The site on this target, a putative oligoketide cyclase/lipid transport protein from Halieaceae (possibly a single domain of it), poses a problem of mixed chemistry. Acidic and basic side chains lie close together across its strands, with hydrophobic residues among them and loops alongside. A charge that complements one neighbor may repel the next, and any polar group that gets buried needs a partner to replace the water it loses.

Target sequence: MIEINRSALLPYSARQLFDLVSEISAYPDYIPGCTGAKLLGQWERGVEAELTVSALGVKQSFATRNTVIDGQEIRMELLNGPLQHLVGRWLFKPLSDSACKIELNLIFETTGSLKKIAAKQLVERTSTTVVDALIQQAHKLFGRAS

The binder is an antibody Fv, starting from: VH: QVQLTESGPGLVAPSQSLSITCTVSGFSLTSYDIHWVRQPPGKGLEWLVVIWSNDDKSYNSALKSRLSISKDNSKSQVFLKMNSLQTDDTAMYYCARHYSFDYWGQGTTLTVSS VL: DIELTQSPATLSVTPGDSVSLSCRASQSVSFLLHWYQQKSHESPRLLIKYASESLSGIPSRFSGSGSGTDFTLSINSVETEDFGMYFCQQSYSNPFTFGGGTKLEIK

The two are predicted to dock like this:
């Protein structure tokens, strides 16, 4: 099992950050390595989506079922992709009405096959930059004009 | 409607082999992993093996030398074989869907007795 | 192997009581812990997945909490239909182990 944990403190509300992360269709516009996002459908407690990630000529698609606790948490579990066991969650922990700690937890398994090694590297690279991309996008959308 | 149904021999002598089948409906084996779990009478649950949607397999290492698993996606069937049975292999055997075990079959009883 | 220790082993309650069941892992399983109910002569039924995720068709009186090594299943206002065995299970590391269970019995 490979576990990736990232966090950031942001001067924006949990609601603002939850809504930002929930807008999956925008991910290719600002998340490095994300080249596509498709909404596959809705279900009782969230959405199903497919993300396509790419780096150095390696392209992989991941379909997830996302479950939401509105304004607090987004959980993701793999439906289809190159990994056997991928689960993730975003947590939106309010520090005040205008500040929030965000957390990203990703847990996945690889078997060491060549295709699975490439998928592991793509997931690690994408996930290590996702929090930074989110921070920059939040500043762009919610920061004061100067 | 999601359903899983196990079928097996019921009674087997020691040192012989178990073969049991999980037949599924309401979903595709190309989209979901199937797990085998057993429960000895009056005891807890023990995870045995999984076959992943892409046909990869992962085994409980304590039992790996005696287990094999395969599937036929077109028949919606998963096959479990366990070799060298002993009396302590007596249990209810379940198949379950997904690594959160969101659906379980009703189970099939195996008794290993001379 | 990750050992899951459930306590108490048996819990006797009156309908209407609220109770908490504990599951402790021998090492971190992050949020990859699930809770099942098993009634006499039945298959287990998934109650809570990923520590705290509610499921369609499960009464709202069931809730879960915890992360890492310490997890709790809560039942607010126990009903007579809730009698049975409760198991936790981790999906973090092979083998995917179960706890020994807690028996909930109605006084």
């Amino acid at each position: 099992m490979i576990e990736i944990n990232r966090s950031a403190l942001l001067p924006y509300s949990a609601r603002q950050l939850f809504d930002l992360v929930s807008e999956i269709s925008a991910y290719p516009d600002y998340i490095p390595g994300c080249t596509g996002a498709k909404l596959l459908g809705q279900w009782e407690r969230g959405v199903e989506a497919e993300l396509t990630v790419s780096a150095l000529g390696v392209k992989q698609s991941f379909a997830t079922r996302n479950t939401v606790i509105d304004g607090q948490e987004i959980r993701m579990e793999l439906l289809n992709g190159p990994l056997q066991h991928l689960v993730g969650r975003w947590l939106f922990k309010p520090l005040s009405d205008s500040a929030c700690k965000i957390e990203l937890n990703l847990i996945f398994e690889t078997t060491g096959s060549l295709k699975k090694i490439a998928a592991k590297q793509l997931v690690e690279r994408t996930s290590t930059t996702v929090v930074d991309a989110l921070i920059q996008q939040a500043h762009k959308l919610f920061g004061r004009a100067s | 409607q999601v359903q899983l149904t196990e079928s097996g021999p019921g009674l087997v002598a020691p040192s012989q082999s178990l073969s049991i089948t999980c037949t599924v409906s309401g979903f595709s084996l190309t989209s979901y992993d199937i797990h085998w779990v057993r429960q000895p009478p009056g005891k807890g649950l023990e995870w045995l093996v999984v076959i992943w949607s892409n046909d990869d397999k992962s085994y409980n290492s304590a039992l790996k030398s005696r287990l094999s698993i395969s599937k036929d996606n077109s028949k919606s069937q998963v096959f479990l074989k366990m070799n060298s049975l002993q009396t302590d292999d007596t249990a209810m055997y379940y198949c379950a869907r997904h690594y959160s075990f969101d659906y379980w079959g009703q189970g099939t009883t195996l008794t290993v007795s001379s | 192997d990750i050992e899951l220790t459930q306590s108490p082993a048996t819990l006797s309650v009156t309908p209407g009581d609220s109770v908490s069941l504990s599951c402790r892992a021998s090492q971190s399983v992050s949020f990859l812990l699930h809770w099942y109910q098993q009634k006499s002569h039945e298959s287990p039924r998934l109650l809570i997945k990923y520590a705290s995720e509610s499921l369609s068709g499960i009464p709202s009186r069931f809730s879960g909490s915890g992360s890492g090594t310490d997890f709790t299943l809560s039942i607010n206002s126990v009903e007579t239909e809730d009698f049975g065995m409760y198991f936790c299970q981790q999906s973090y590391s092979n083998p995917f182990t179960f706890g020994g269970g807690t028996k909930l019995e109605i006084k």

Numbering runs sequentially along each chain. Binder residues are marked VH or VL, and unmarked residues belong to the target. Each round edits the template, meaning the best design so far, and is compared with it. All structures and changes in binding come from computation, and none has been checked by experiment.

## Round 1: VH D56Y

VH D56, in CDR-H2, hydrogen-bonds to Q84 and forms a salt bridge with K116. Replacing it with tyrosine leaves predicted affinity about the same, so the template stays. The ring packs against Q84 and T111, which may make up for the lost polar contacts.

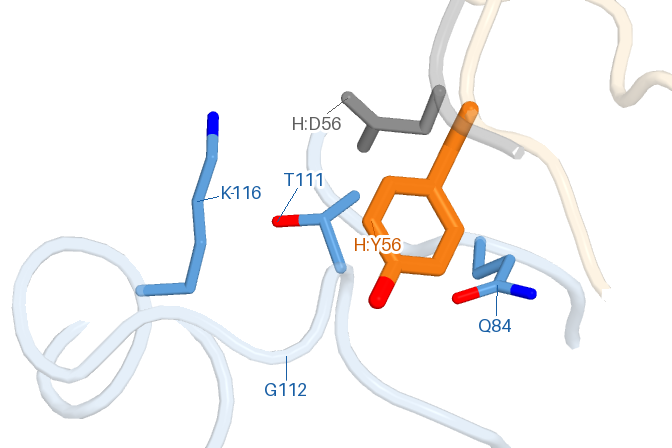
VH D56Y is shown with Q84, T111, G112 and K116, with the old side chain gray, the new one orange and target residues blue. Here and below, any dashes link polar atoms that lie close in one sampled model; some don't hold up in repeat predictions, and the text doesn't count them.

## Round 2: VH N54E

This edit puts glutamate in place of VH N54, a CDR-H2 residue that only grazes K116. The calculation disfavors it, and it is dropped. The variant has no reliable pose, so contacts cannot explain the result. A nearby lysine is evidently not reason enough to add an acid.

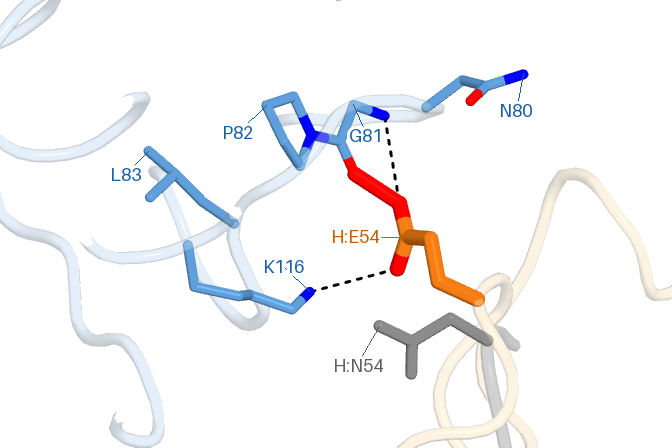
VH N54E is shown with N80, G81, P82, L83 and K116.

## Round 3: VL N94K

VL N94, in CDR-L3, makes no consistent contact with the target. With lysine there, predicted affinity rises, and the variant becomes the template. VL K94 hydrogen-bonds to Q84 and forms a salt bridge with E109, although VL F31 loses its packing on G88. The long, positive side chain probably reaches partners that asparagine cannot.

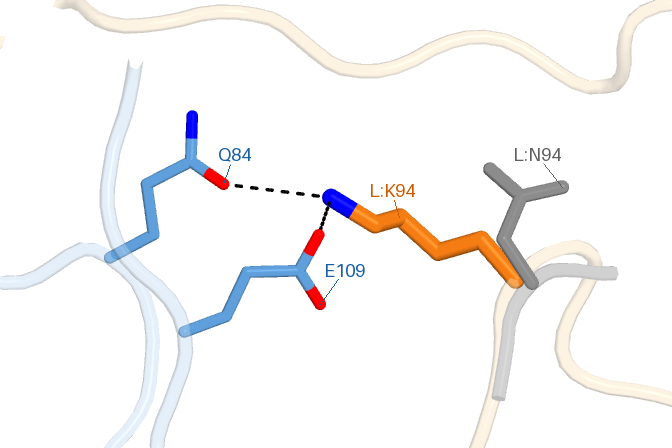
VL N94K is shown with Q84 and E109.

## Round 4: VH D56E

In the current template, VH D56 packs against Q84. Glutamate keeps its charge and adds one methylene. The predicted effect is negative, and aspartate stays. VH E56 hydrogen-bonds to Q84 and pairs with K116, so the contacts do not account for the loss. A salt bridge in a model does not guarantee a gain.

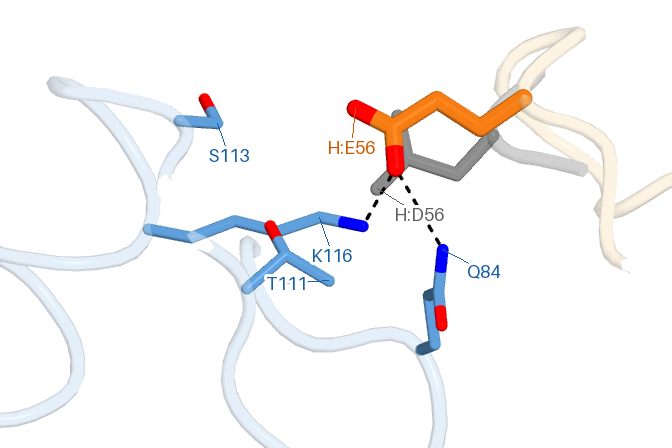
VH D56E is shown with Q84, T111, S113 and K116.

## Round 5: VL S91T

VL S91, in CDR-L3, brushes M1 and H85, and threonine adds a methyl group to it. The calculation shows no real preference, and the edit is not kept. VL T91 only grazes M1, so the methyl appears to find little to pack against.

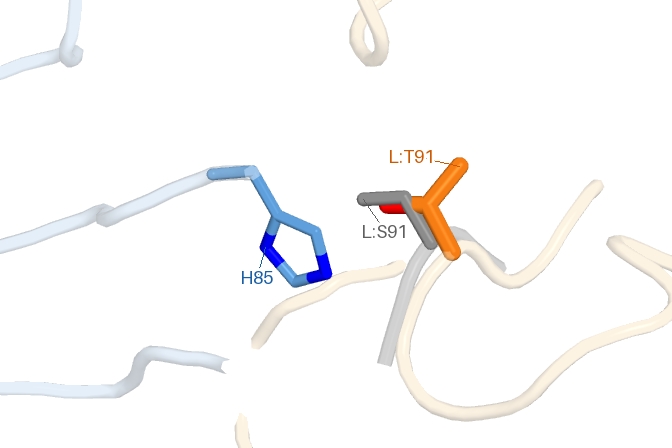
VL S91T is shown with H85.

## Round 6: VH H98K

VH H98, in CDR-H3, packs against E77 and is changed to lysine. This variant is a far poorer predicted binder and is discarded. Lysine forms a salt bridge with E77, but neighboring VH Y99 loses its hydrogen bond to the L86 backbone, and VL Y92 comes off M1. A ring may support this part of the interface better than a flexible, charged chain.

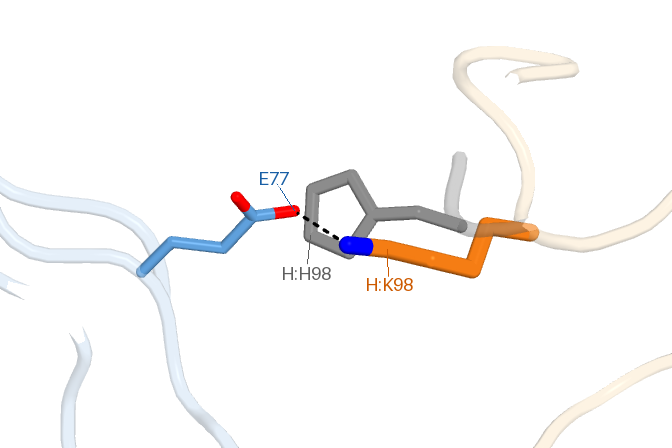
VH H98K is shown with E77.

## Round 7: VH S53D

VH S53, in CDR-H2, hydrogen-bonds to the backbone of L79. Predicted affinity falls when it becomes aspartate, so serine remains. VH D53 has no stable contact, and the hydrogen bonds from VH Y99 to L86 and VL K94 to Q84 also disappear. A small hydroxyl, which can donate a hydrogen bond, probably fits this backbone better than a carboxylate.

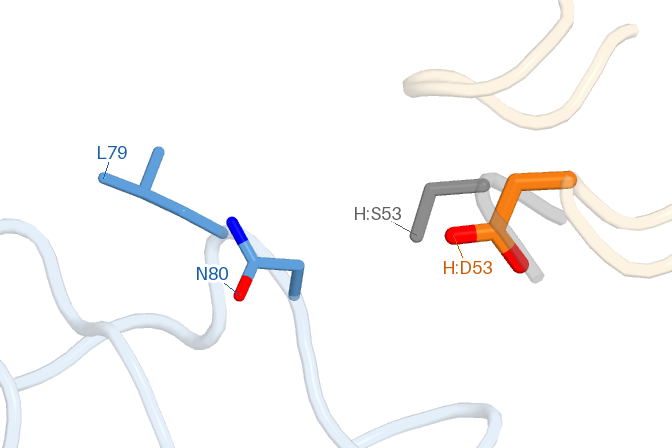
VH S53D is shown with L79 and N80.

## Round 8: VH S100A, VL Y92G and VL F96L

VH S100, in CDR-H3, lightly touches E77. In CDR-L3, VL Y92 packs on M1 and I107 and hydrogen-bonds to E3, while VL F96 has no consistent target contact. Shrinking all three is strongly disfavored by the calculation, and none is kept. No dependable pose emerges. Lost packing at VL 92 is a plausible cause, but the edits cannot be separated.

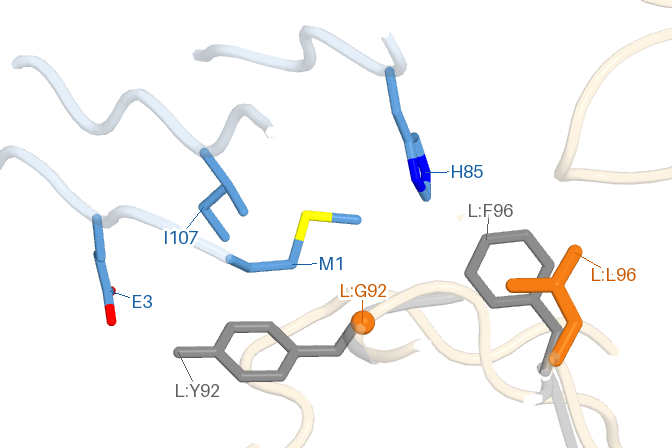
VL Y92G and VL F96L are shown with M1, E3, H85 and I107.

## Round 9: VH N54W

VH N54, now just brushing G81 and L83, is replaced by tryptophan. The predicted effect is negative, and the template stands. The indole does pack on L83 and Q84, so the contacts offer no clear explanation. With glutamate also disfavored, this position may prefer a compact, neutral side chain.

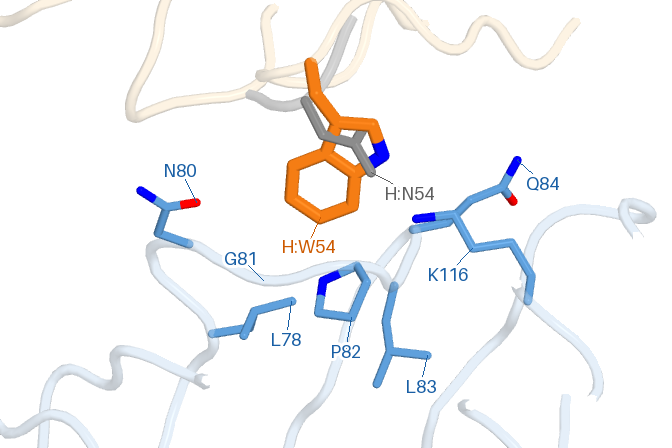
VH N54W is shown with L78, N80, G81, P82, L83, Q84 and K116.

## Round 10: VH S100D

VH S100 sits at the edge of contact with E77, and aspartate gives it a negative charge. The calculation favors the edit, which joins the template. VH D100 forms a salt bridge with R65, as does VH D102, while VH Y32 packs on R65 and VH S58 hydrogen-bonds to Q84. These gains seem to outweigh the new acid's closeness to E77 and the loss of the bridge between VL K49 and E77.

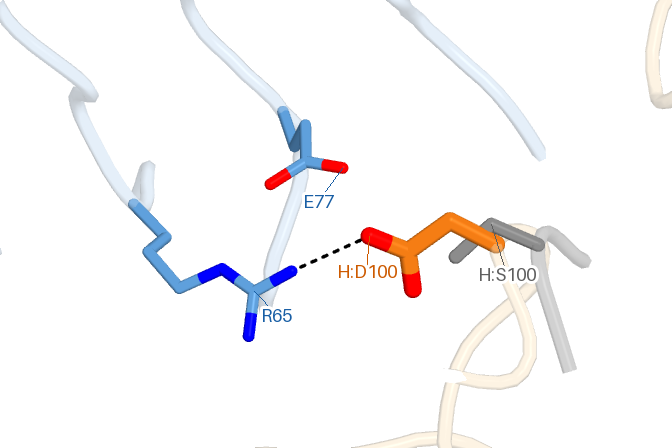
VH S100D is shown with R65 and E77.

## Round 11: VH Y32W, VH W52Y and VH R97A

VH Y32, in CDR-H1, hydrogen-bonds to E48 and packs on R65 and L79. VH W52, in CDR-H2, packs on Q84 and H85, and VH R97, in CDR-H3, lies near the like charge of R65. With all three edited, predicted affinity falls sharply, and the set is dropped.

The pose shifts. VH W32 and VH A97 make no lasting contact, and VH Y52 packs only on Q84. Hydrogen bonds from VH T30, VH S53 and VH N54 to the L79–G81 stretch vanish. Losing that hold may be the cost, though no single edit can be blamed.

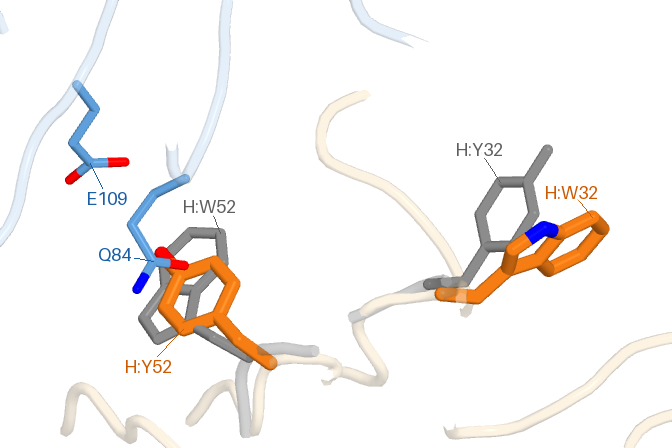
VH W52Y and VH Y32W are shown with Q84 and E109, with the old binder laid onto the new pose.

## Round 12: VH H98K

VH H98 still packs against E77, and lysine is now tried with VH D100 nearby. The result is a poorer predicted binder, so histidine stays. The salt bridge to E77 forms again, but VH Y32 leaves R65 and L79, and VH T30 loses its bond to N80. In both backgrounds, the ion pair seems not to repay the disturbance around it.

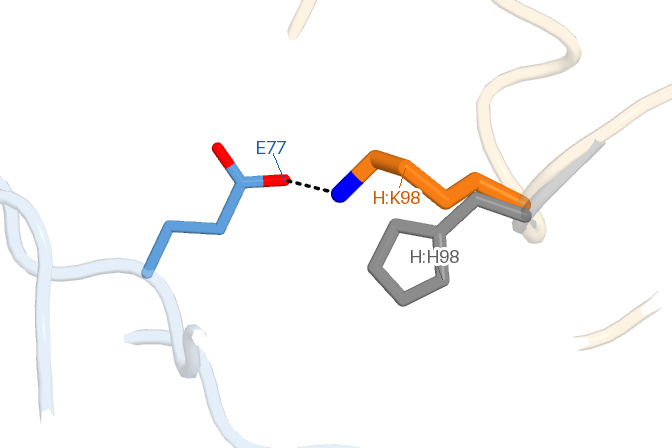
VH H98K is shown with E77, with the old binder laid onto the new pose.

## Round 13: VH W52Y

VH W52, which packs on Q84 and H85, is changed to tyrosine on its own. The calculation disfavors this, and tryptophan is retained. Tyrosine keeps Q84 and hydrogen-bonds to E109 but gives up H85, while VH T30 loses its bond to N80 and VH Y32 its packing. The broader indole probably helps seat VH by spanning both Q84 and H85.

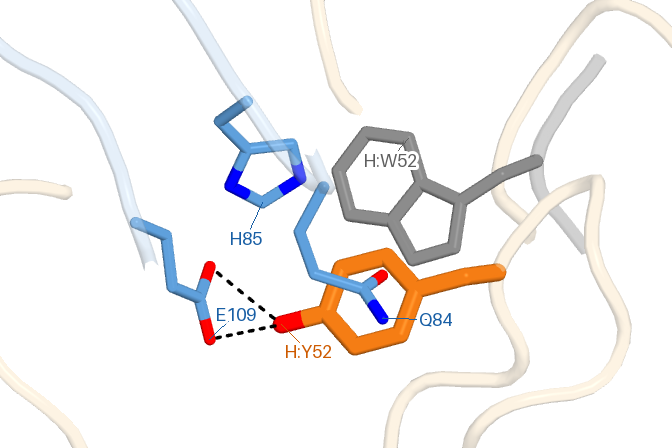
VH W52Y is shown with Q84, H85 and E109.

## Round 14: VH H98Y, VL Y50Q and VL Y92M

VH H98 packs on E77. VL Y50, in CDR-L2, packs on R75, E77 and V87 and hydrogen-bonds to E77. VL Y92 lies against M1 and I107 and bonds to E3. Together the three edits give a better predicted binder, the new template.

VH Y98 packs on R65 and E77 and hydrogen-bonds to the L78 backbone. VL Q50 hydrogen-bonds to R89, and VL M92 keeps the packing on M1 and I107. Nearby, VH Y99 trades its bond to L86 for one to E77, and VH D100 loses its bridge to R65. The new hydrogen bonds may contribute, but this round cannot divide the credit.

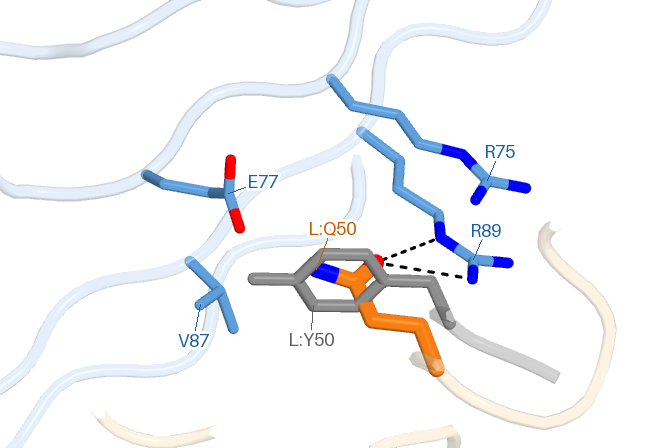
VL Y50Q is shown with R75, E77, V87 and R89.

## Round 15: VL Q50Y

VL Q50, which hydrogen-bonds to R89, is returned to tyrosine. Predicted affinity falls, so glutamine stays. Tyrosine regains its contacts with R75, E77 and V87, but the bonds to R89 go, as does the one from VH Y99 to E77. Glutamine therefore helps in this background, perhaps by engaging R89 while leaving E77 to CDR-H3.

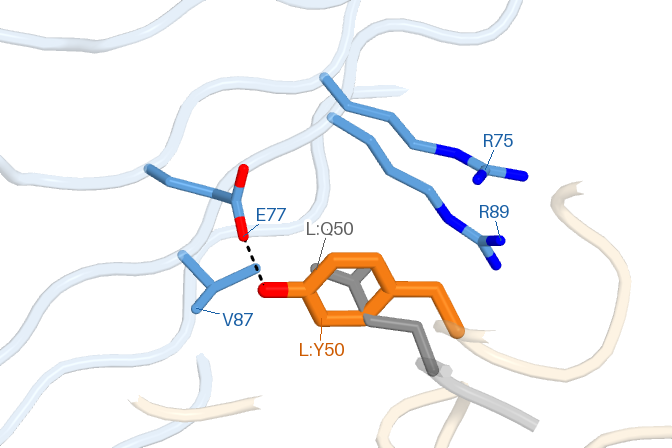
VL Q50Y is shown with R75, E77, V87 and R89.

## Round 16: VL S54L

VL S54, in CDR-L2, makes only glancing contact with R45. Leucine has a neutral predicted effect and is not carried forward. It too merely grazes R45, suggesting that the position is too peripheral for hydrophobic bulk to matter.

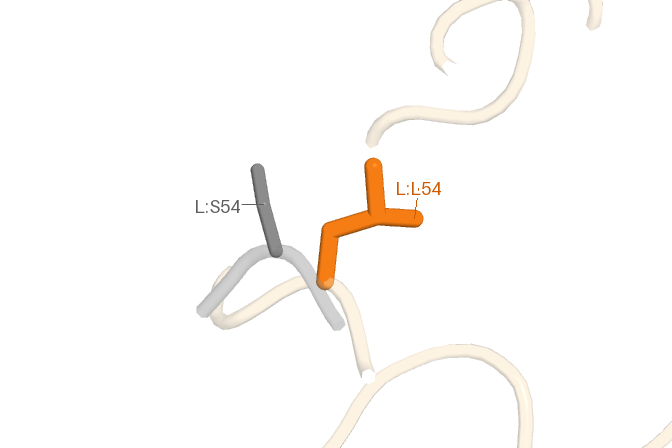
VL S54L is shown with no target residue close enough to draw.

## Round 17: VL M92Y

VL M92, packed on M1 and I107, is changed back to tyrosine. Predicted affinity is essentially unchanged, and methionine remains. Tyrosine covers the same residues and also packs on and hydrogen-bonds to E3. The shared packing seems to matter more than that bond, and VL Y92M probably added little in round 14.

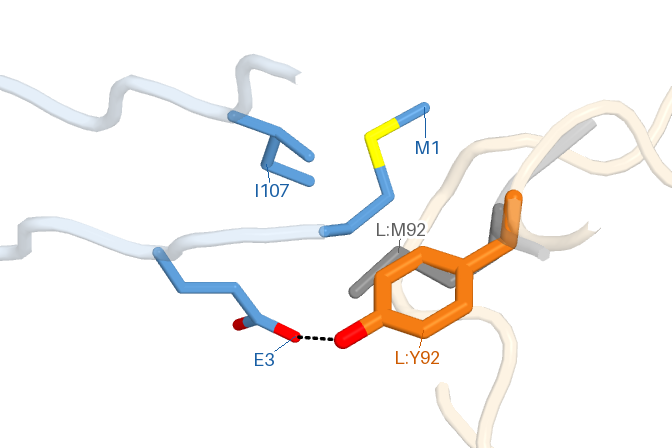
VL M92Y is shown with M1, E3 and I107.

## What the predictions favor

The best design is the template from round 14, carrying VH H98Y, VH S100D, VL Y50Q, VL Y92M and VL N94K. It is a far better predicted binder than the starting Fv, and its interface is modelled with confidence.

Final sequences: VH: QVQLTESGPGLVAPSQSLSITCTVSGFSLTSYDIHWVRQPPGKGLEWLVVIWSNDDKSYNSALKSRLSISKDNSKSQVFLKMNSLQTDDTAMYYCARYYDFDYWGQGTTLTVSS VL: DIELTQSPATLSVTPGDSVSLSCRASQSVSFLLHWYQQKSHESPRLLIKQASESLSGIPSRFSGSGSGTDFTLSINSVETEDFGMYFCQQSMSKPFTFGGGTKLEIK

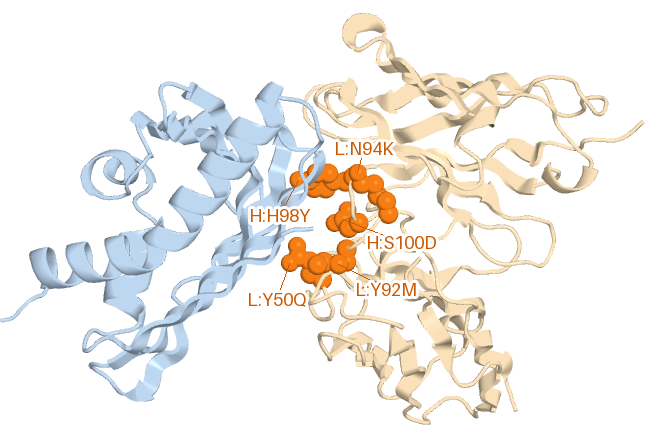
The final complex is shown with the target pale blue, the binder pale orange and side chains that differ from the start as orange spheres.

Around R65 and E77, the predictions favor a ring at VH 98 and aspartate at VH 100, although that acid's salt bridge does not persist in the final model. They also favor glutamine at VL 50 to engage R89, and lysine at VL 94 to reach Q84 and E109.

The hydrophobic patch of M1, V87 and I107 is covered by VH Y99, VL F31, VL L32 and a large side chain at VL 92, where methionine and tyrosine serve about equally. CDR-H2 does best with tryptophan at VH 52 across Q84 and H85, and with small, neutral polar residues at VH 53 and VH 54 against the backbone from L79 to L83.

The calculations argue against lysine at VH 98, glutamate at VH 56, acids at VH 53 or VH 54, and tryptophan at VH 54. The bulkier residues tried at peripheral VL 54 and VL 91 gain nothing. On this crowded, charged surface, added charge is favored only at some positions, and a new salt bridge has to be weighed against the packing and backbone hydrogen bonds it may displace.